The starting design is a helical minibinder of 64 residues, and its target is a PhzF family phenazine biosynthesis isomerase from Microbacterium.

Target sequence: MSEIEHWTAFSDDPAGGNPAGVVRTAEGWSDERMQRTATDLGYAESAFATTDEDGTRRIRYFSPIAEVPFCGHATVATAAALAEREGDGRFVFETAVGGIEIETRSDDQGRLVSFTSVEPGAAELTPQTLDDLLALLGIDRDVLHPSYPPALAYGGNWHPLIVLAERSVFDAFTFDPGAARRLLDENGWPATIIVLWPESDTLWHARNIFPVGTVAEDPATGAAAAATGGYLRSRGLAPRRIRIRQGAHVGRPSVLDVDVTETGGIVVSGRAVRIR

Starting design: RKEKAKELIKEYPNSEVLKAFLGLTVEEIEKVMENLEKVGTPSSLKLLEEMKYYYEEVKEVLES

Here is the predicted structure of the unmutated complex.
Amino acid sequence: MSEIEHWTAFSDDPAGGNPAGVVRTAEGWSDERMQRTATDLGYAESAFATTDEDGTRRIRYFSPIAEVPFCGHATVATAAALAEREGDGRFVFETAVGGIEIETRSDDQGRLVSFTSVEPGAAELTPQTLDDLLALLGIDRDVLHPSYPPALAYGGNWHPLIVLAERSVFDAFTFDPGAARRLLDENGWPATIIVLWPESDTLWHARNIFPVGTVAEDPATGAAAAATGGYLRSRGLAPRRIRIRQGAHVGRPSVLDVDVTETGGIVVSGRAVRIR
Amino acid sequence: RKEKAKELIKEYPNSEVLKAFLGLTVEEIEKVMENLEKVGTPSSLKLLEEMKYYYEEVKEVLES
Repeated sequence: MSEIEHWTAFSDDPAGGNPAGVVRTAEGWSDERMQRTATDLGYAESAFATTDEDGTRRIRYFSPIAEVPFCGHATVATAAALAEREGDGRFVFETAVGGIEIETRSDDQGRLVSFTSVEPGAAELTPQTLDDLLALLGIDRDVLHPSYPPALAYGGNWHPLIVLAERSVFDAFTFDPGAARRLLDENGWPATIIVLWPESDTLWHARNIFPVGTVAEDPATGAAAAATGGYLRSRGLAPRRIRIRQGAHVGRPSVLDVDVTETGGIVVSGRAVRIR
Repeated sequence: RKEKAKELIKEYPNSEVLKAFLGLTVEEIEKVMENLEKVGTPSSLKLLEEMKYYYEEVKEVLES
């Protein structure tokens, strides 16, 4: 009998991070059963893992309304759930977006889960798109960080990315979610707007805007952390390790560690713990 | 129903939430929305707000 588990990723505290449902042993489950389970759980994403007779591991991801091709935090949660039963190690999960390499290890602060992103990318924002983003956030160009120009960043999806110079602006900006959604739709960007503030070279803060209605921010965004790493690589800042703090503004503090690699995918790491 | 659904998708061509909605019944949509509110995490409430944005238009299509 398969157990339905509840985990949060990118936190060592059940009250932080980004929650996911996890079914470690979904062998023989129908698409309908997986969808109904995700619907009943009501987490934004739930993951369903199987192991084939040849040893191949697969993960499928469902929101309450549909299957989705990939979810970083649900992958982290699944790896933690598997390692809790099977011990730490390296896993390769086959997903709709290809094979995902996961590594788990434990230390005196608990289990750490790492994944390697797809090949990252970066591109320029048009001046008009930058103006639209600044207008959305109600900020002037002169609060942008002088060392980190705005860009489009890729770590699995394209994200507009801006870096602010001052914490007070980072903490205080607000936006109209309807306007933000229109901007994302007009530009064909299916993922978050990444807003960053670097406290230091190695400690960064992120707000990931995914605008709908009155609820507007994601607590922990693995793909955005990977995209941020790709951005930093494009700026000549590889190799480097940074810590990204996200989610405080929505009451779910999260930590995403990023290894800005010189080549290949960006490595994103986080803690995960069982919620119940 | 099919023609109205195609027109709505054309209005919102980049919305995966809308496409998923049009594959559900109104009862299923309403159950999902209720459960997302009950769970109440930021990520669940984000999806709930997406569903609310399209809800009336989708309901009209599904009931046509």

The binder's helix 4 supplies much of the interface, running from P42, against target V250 and R252, to Y53, against target R181. Binder A20, L24, V32 and M51 gather around target I65. Binder N35 hydrogen-bonds to the backbone of target T39 and D40, and binder S44 to that of target G42.

All structures and binding outcomes here are computed, not measured. Each step makes substitutions in the working design, meaning the best binder so far, and they carry forward only if they improve on it.

## Step 1: P42W

P42W replaces the proline that opens helix 4 and rests against target V250 and R252. The substitution weakens predicted affinity and is dropped. The variant has no reliable placement on the target, so its contacts are unknown. Tryptophan may be too bulky for a spot that suits a compact ring.

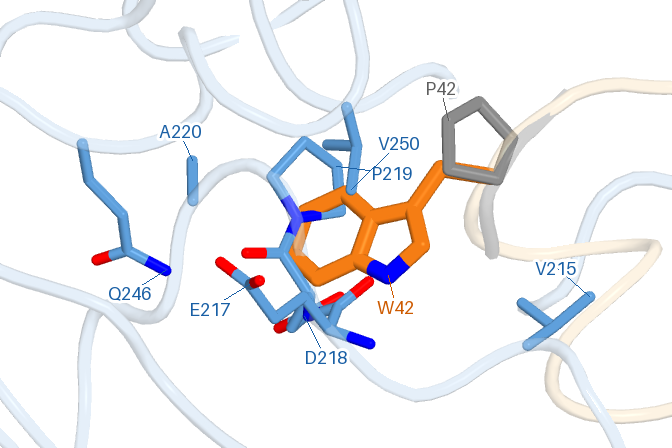
P42W overlaid on the earlier pose, with the old side chain gray, the new one orange, and target residues including P219 and V250 blue. These views use one predicted model apiece and draw its polar contacts as dashes; some don't hold up in repeat predictions, and the text doesn't count them.

## Step 2: K46R

K46R changes a helix 4 lysine that lies against target F210 and forms a salt bridge with target D218. The resulting binder is predicted to be comparable to the working design, so K46 stays. Arginine keeps the F210 contact without the salt bridge, suggesting that this charge pair is dispensable.

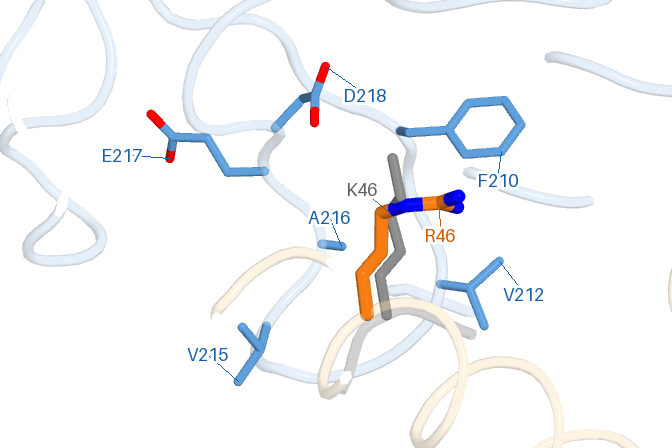
K46R beside target F210, V212 and D218.

## Step 3: T41V

Here T41V is examined, in the loop before helix 4, where threonine touches target P19. Predicted binding is enhanced, and V41 joins the working design. Valine meets the same proline. It has threonine's branched shape with a methyl in place of the hydroxyl, which probably suits that nonpolar ring better.

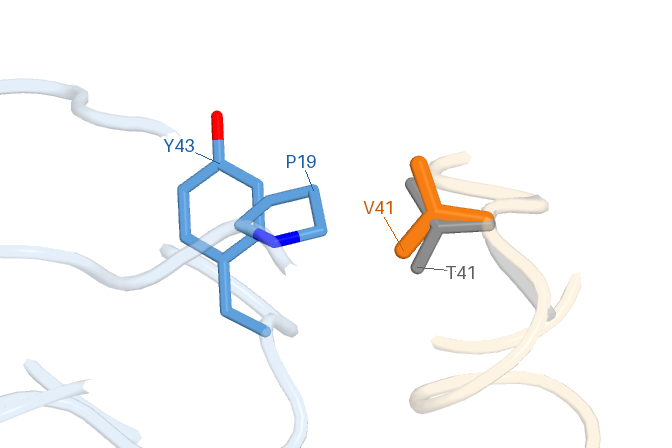
T41V with target P19 and Y43.

## Step 4: L24F+L47F

L24F+L47F alters a loop leucine touching target I65 and a helix 4 leucine touching target P64. Set against the working design, the variant is a far weaker binder in the prediction, and both leucines stay. No dependable bound arrangement emerges. The aromatic rings may crowd this target loop, though either could be responsible.

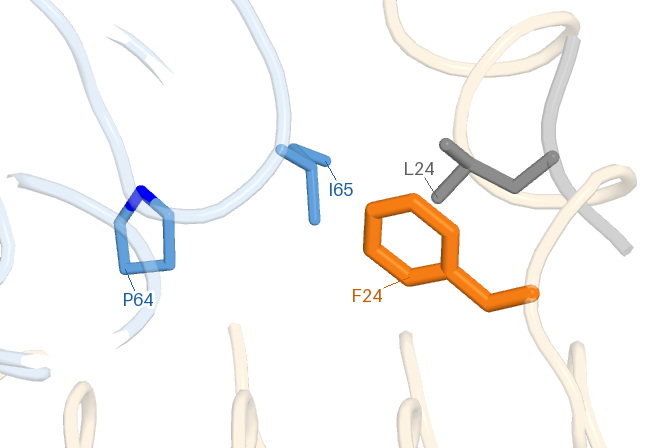
L24F overlaid on the earlier pose, near target P64 and I65.

## Step 5: F21M+K46R

F21M+K46R changes F21 in helix 2, which has no consistent target contact in the working design, and K46, which lies against target F210. Much tighter binding is computed, and both substitutions carry forward.

M21 only grazes target I65 and R46 stays against target F210, so the contacts do not explain the gain. Flexible methionine may let helix 2 settle better. However, F21M is not tested alone, and the neutral result for K46R predates V41, so the credit belongs to the pair.

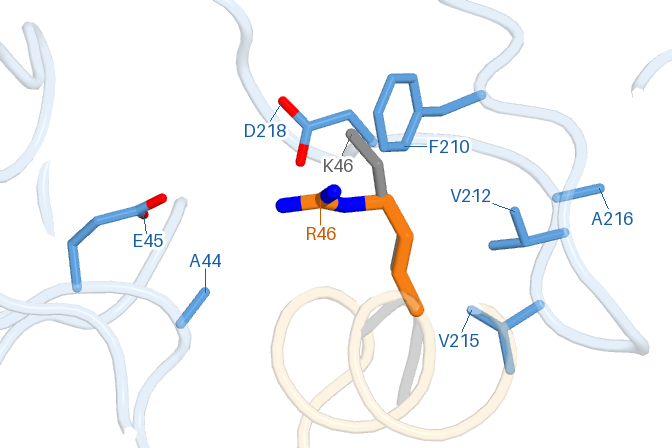
K46R among target E45, F210, V212 and D218.

## Step 6: S44A

Binding is evaluated for S44A, at the helix 4 serine that hydrogen-bonds to the backbone of target G42. The substitution badly hurts predicted binding and is discarded. The variant cannot be placed with confidence. Since alanine differs only by lacking the hydroxyl, that hydrogen bond is probably an important anchor.

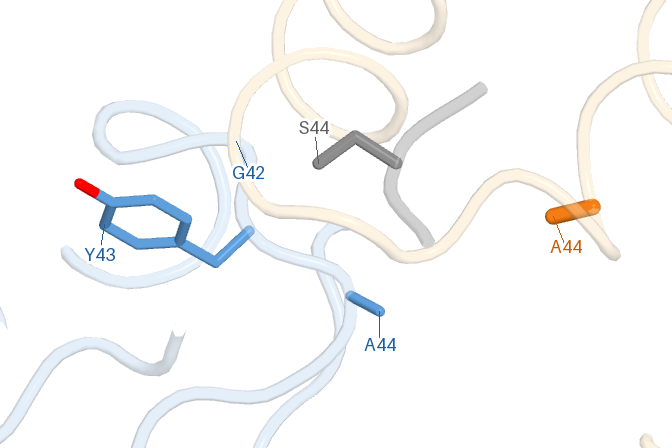
S44A overlaid on the earlier pose, with target G42, Y43 and A44.

## Step 7: P42W

P42W is now made alongside M21, V41 and R46, with the proline still resting on target V250 and R252. It sharply weakens predicted affinity, and P42 stays. Again the bound position is uncertain. Losses in both backgrounds suggest a need for proline's small size, or for its rigidity at the helix start.

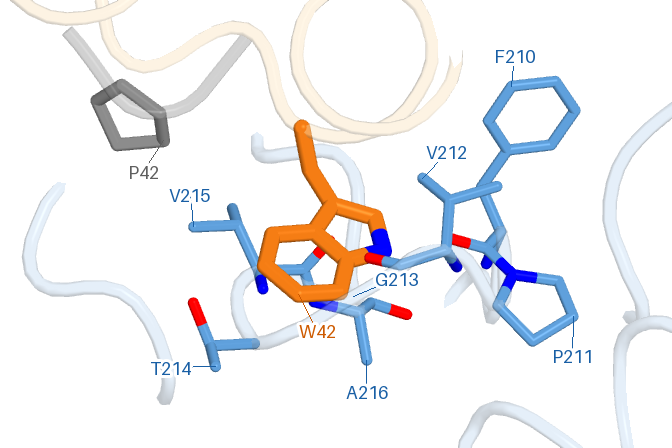
P42W overlaid on the earlier pose, near target F210, V212 and V215.

## Step 8: Y54G

Y54G removes a helix 4 side chain that only brushes target R181. This binder is predicted to be far weaker than the working design and is set aside. It has no well-defined placement, and so light a contact hardly explains the loss. Glycine may destabilize the helix or deprive the binder of internal packing.

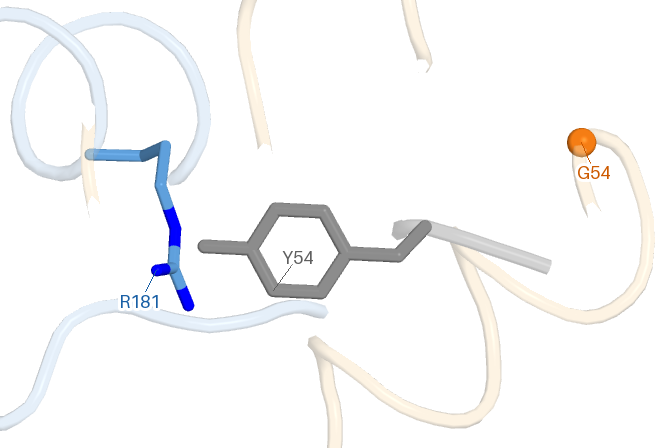
Y54G overlaid on the earlier pose, beside target R181.

## Step 9: L36F+E50L

Here L36F+E50L is examined. L36 in helix 3 sits against target G42, while E50 in helix 4 touches target V212 and forms a salt bridge with target R181. Modelled binding is greatly diminished, and neither substitution is kept. The new contacts cannot be assigned reliably. Crowding against the target backbone, loss of a polar side chain, or both may be responsible.

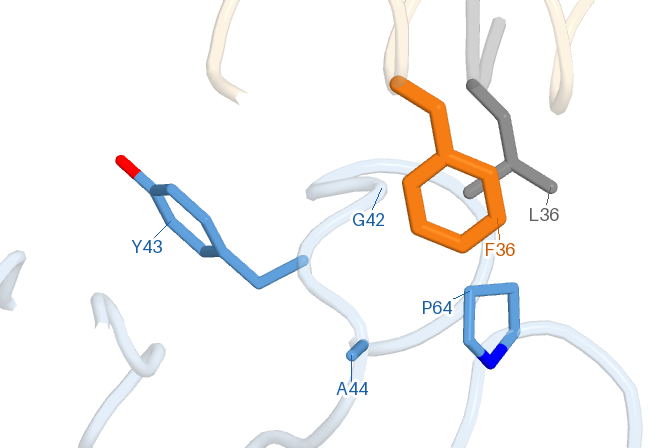
L36F overlaid on the earlier pose, near target G42, Y43 and P64.

## Step 10: Y12I

Y12I replaces a loop tyrosine in light contact with target D185. Compared with the working design, the variant is expected to bind more weakly, so Y12 stays. Isoleucine touches D185 just as lightly, leaving the loss unexplained by contacts. Tyrosine's ring or hydroxyl may help organize this edge of the interface.

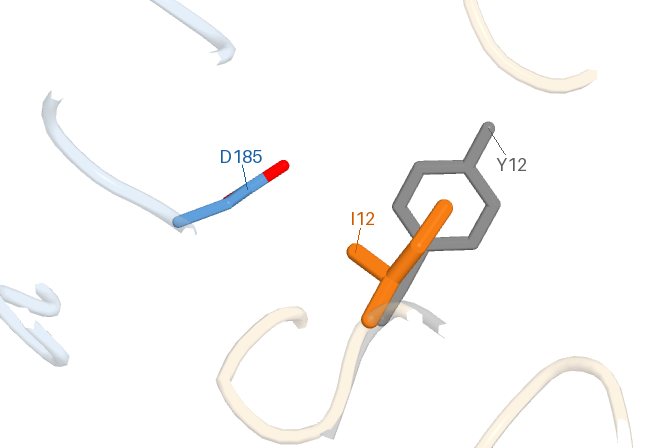
Y12I beside target D185.

## Step 11: R46Y

R46Y exchanges the helix 4 arginine lying against target F210. Weaker binding is computed, and R46 remains. Tyrosine contacts target F210 and A216 and hydrogen-bonds to the F210 backbone, but binder Y53 loses its contact with target R181. Accommodating the ring may shift the helix, so that a local gain costs contact farther along.

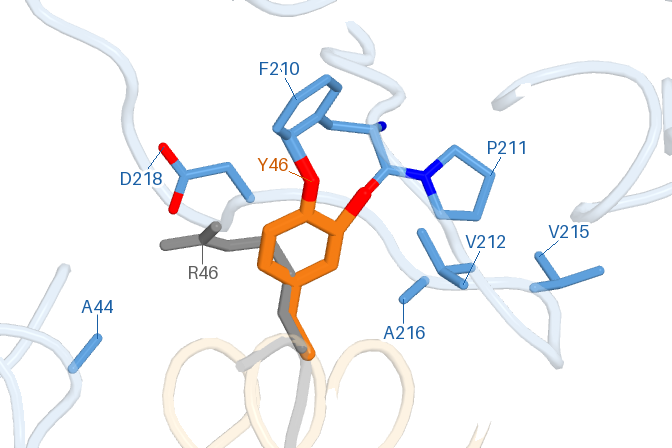
R46Y with target F210, A216 and D218.

## Step 12: N14H

Binding is evaluated for N14H, at a loop asparagine that now rests against target G188. The substitution helps predicted binding, and H14 enters the working design. Its partner is still G188, so the contacts offer no clear cause. The flat imidazole ring may cover the backbone at this glycine better than an amide does.

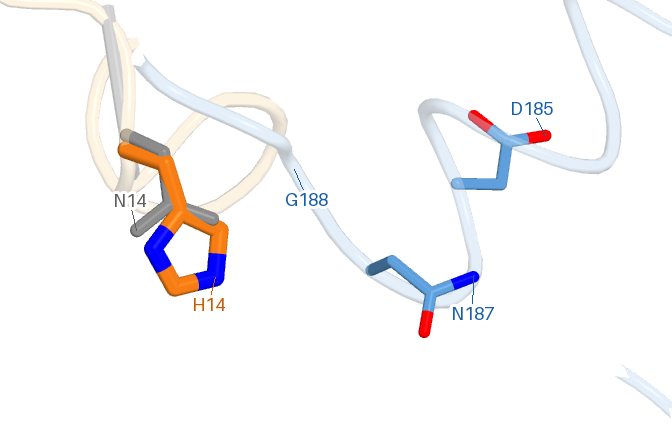
N14H near target D185, N187 and G188.

## Step 13: L47V

L47V shortens the helix 4 leucine that meets target P64. It greatly weakens predicted affinity and is dropped. Valine still reaches P64, but probably fills the space less well, and its branching near the backbone is less favorable in a helix. The loss with L24F+L47F also fits a need for leucine's shape, without proving it.

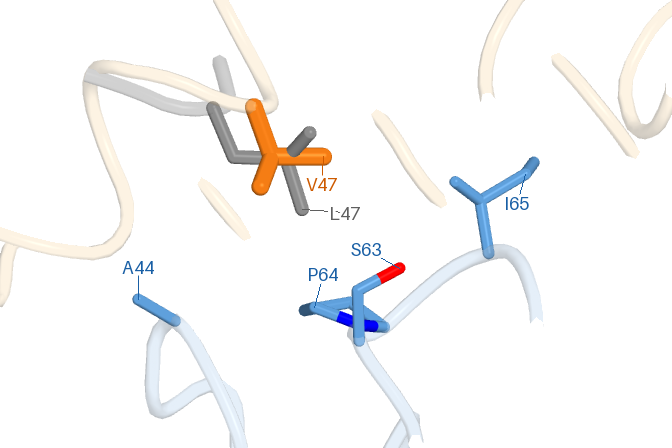
L47V beside target A44, P64 and I65.

## Step 14: E50I

E50I makes a nonpolar residue of the helix 4 glutamate touching target V212. The binder is predicted to be weaker than the working design, so E50 stays. Isoleucine contacts target F210 instead of V212. Despite these hydrophobic neighbors, the position may prefer a longer side chain with a polar tip.

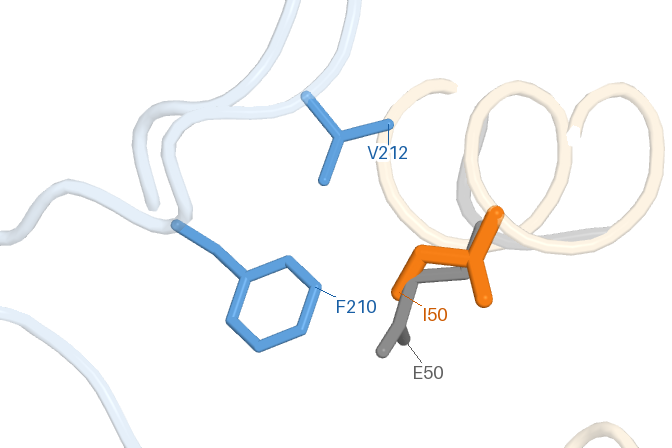
E50I with target F210 and V212.

## Step 15: S43L+L47V

Here S43L+L47V is examined in helix 4, where S43 hydrogen-bonds to target N18 and L47 meets target P64. Predicted binding is severely diminished, and the pair is discarded. No trustworthy bound structure results. A leucine side chain cannot make serine's hydrogen bond, but L47V alone already causes a large loss, so the cost of S43L is unknown.

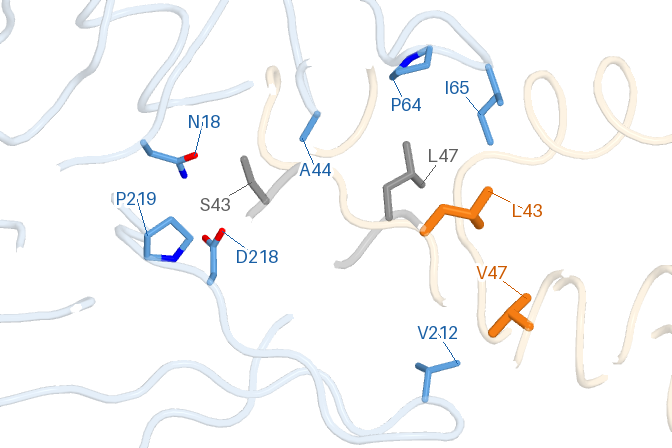
S43L+L47V overlaid on the earlier pose, near target N18, P64 and D218.

## Step 16: A20Q+E50K

A20Q+E50K enlarges a helix 2 alanine against target I65 and reverses the charge of the glutamate against target V212. Set against the working design, the variant is modelled as a much weaker binder and is not kept.

Q20 touches target I65 and A66, and K50 touches target F210 and V212. Binder R46 gains target V215, while binder P42 loses target V250. The added contacts may reflect a shifted, poorer fit, which cannot be assigned to either substitution alone.

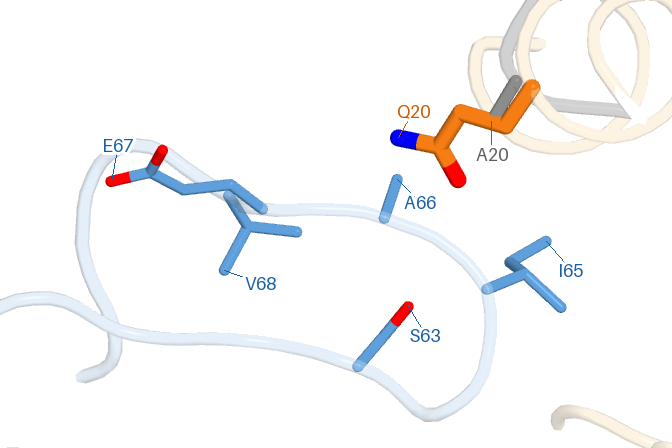
A20Q beside target I65, A66 and E67.

## Step 17: V39M

V39M lengthens the helix 3 valine sitting against target G42. Far weaker binding is computed, and V39 stays. The variant finds no convincing position on the target. Glycine lets the binder approach the target backbone closely, probably leaving too little room for methionine.

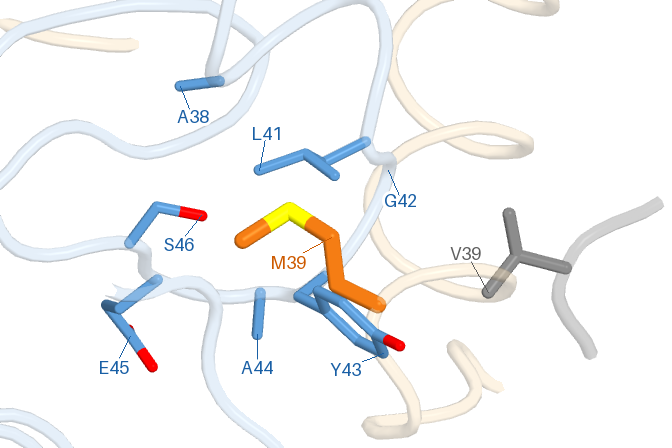
V39M overlaid on the earlier pose, near target L41, G42 and Y43.

## Step 18: E50Q

Binding is evaluated for E50Q, which neutralizes the helix 4 glutamate touching target V212. It neither helps nor hurts predicted binding appreciably, so E50 is retained. Glutamine preserves the V212 contact. Taken with E50I, this suggests that shape and polarity matter more here than negative charge.

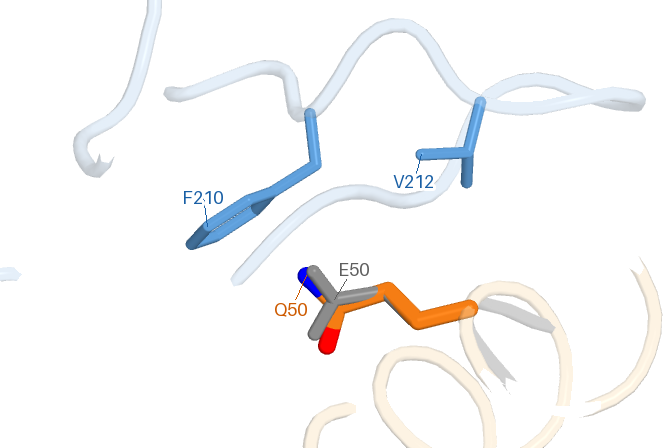
E50Q with target F210 and V212.

## What the predictions favor

The best design overall carries N14H+F21M+T41V+K46R. It is predicted to bind far better than the start, with a confidently modelled interface.

Final design: RKEKAKELIKEYPHSEVLKAMLGLTVEEIEKVMENLEKVGVPSSLRLLEEMKYYYEEVKEVLES

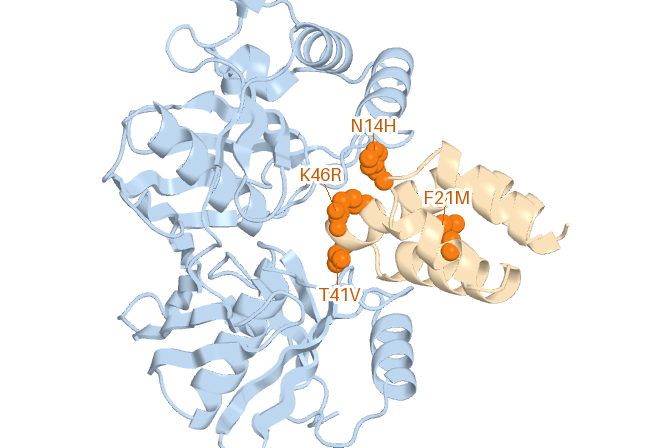
The whole final complex, with the target pale blue, the binder pale orange, and the side chains of N14H+F21M+T41V+K46R as orange spheres.

The predictions favor a close fit of compact side chains around target G42. Binder S44 supplies a hydroxyl to its backbone, V39 and L36 pack against it, and N35 hydrogen-bonds to the target backbone nearby. Next to this patch, they favor nonpolar V41 against target P19 and a proline at binder position 42 against target P219, V250 and R252. Binder S43 hydrogen-bonds to target N18, though its separate contribution is untested.

Target P64 and I65 are best met by aliphatic side chains, with binder L47 on the proline and A20, L24, V32 and M51 around the isoleucine. Binder M21 and R46 are favored together, with the arginine against target F210, and position 50 accepts glutamate or glutamine against target V212. At the edge, histidine is favored at binder position 14 against target G188, as is tyrosine at positions 12 and 54. In the final model, target R181 forms a salt bridge with binder E11 and hydrogen bonds with binder Y12 and Y53.

The predictions argue against extra bulk at binder positions 39 and 42, loss of the hydroxyl at 44, tyrosine at 46, valine at 47, isoleucine at 12 or 50, and glycine at 54. On this target, they favor modest changes that preserve the existing fit over large side chains that reach for more contacts.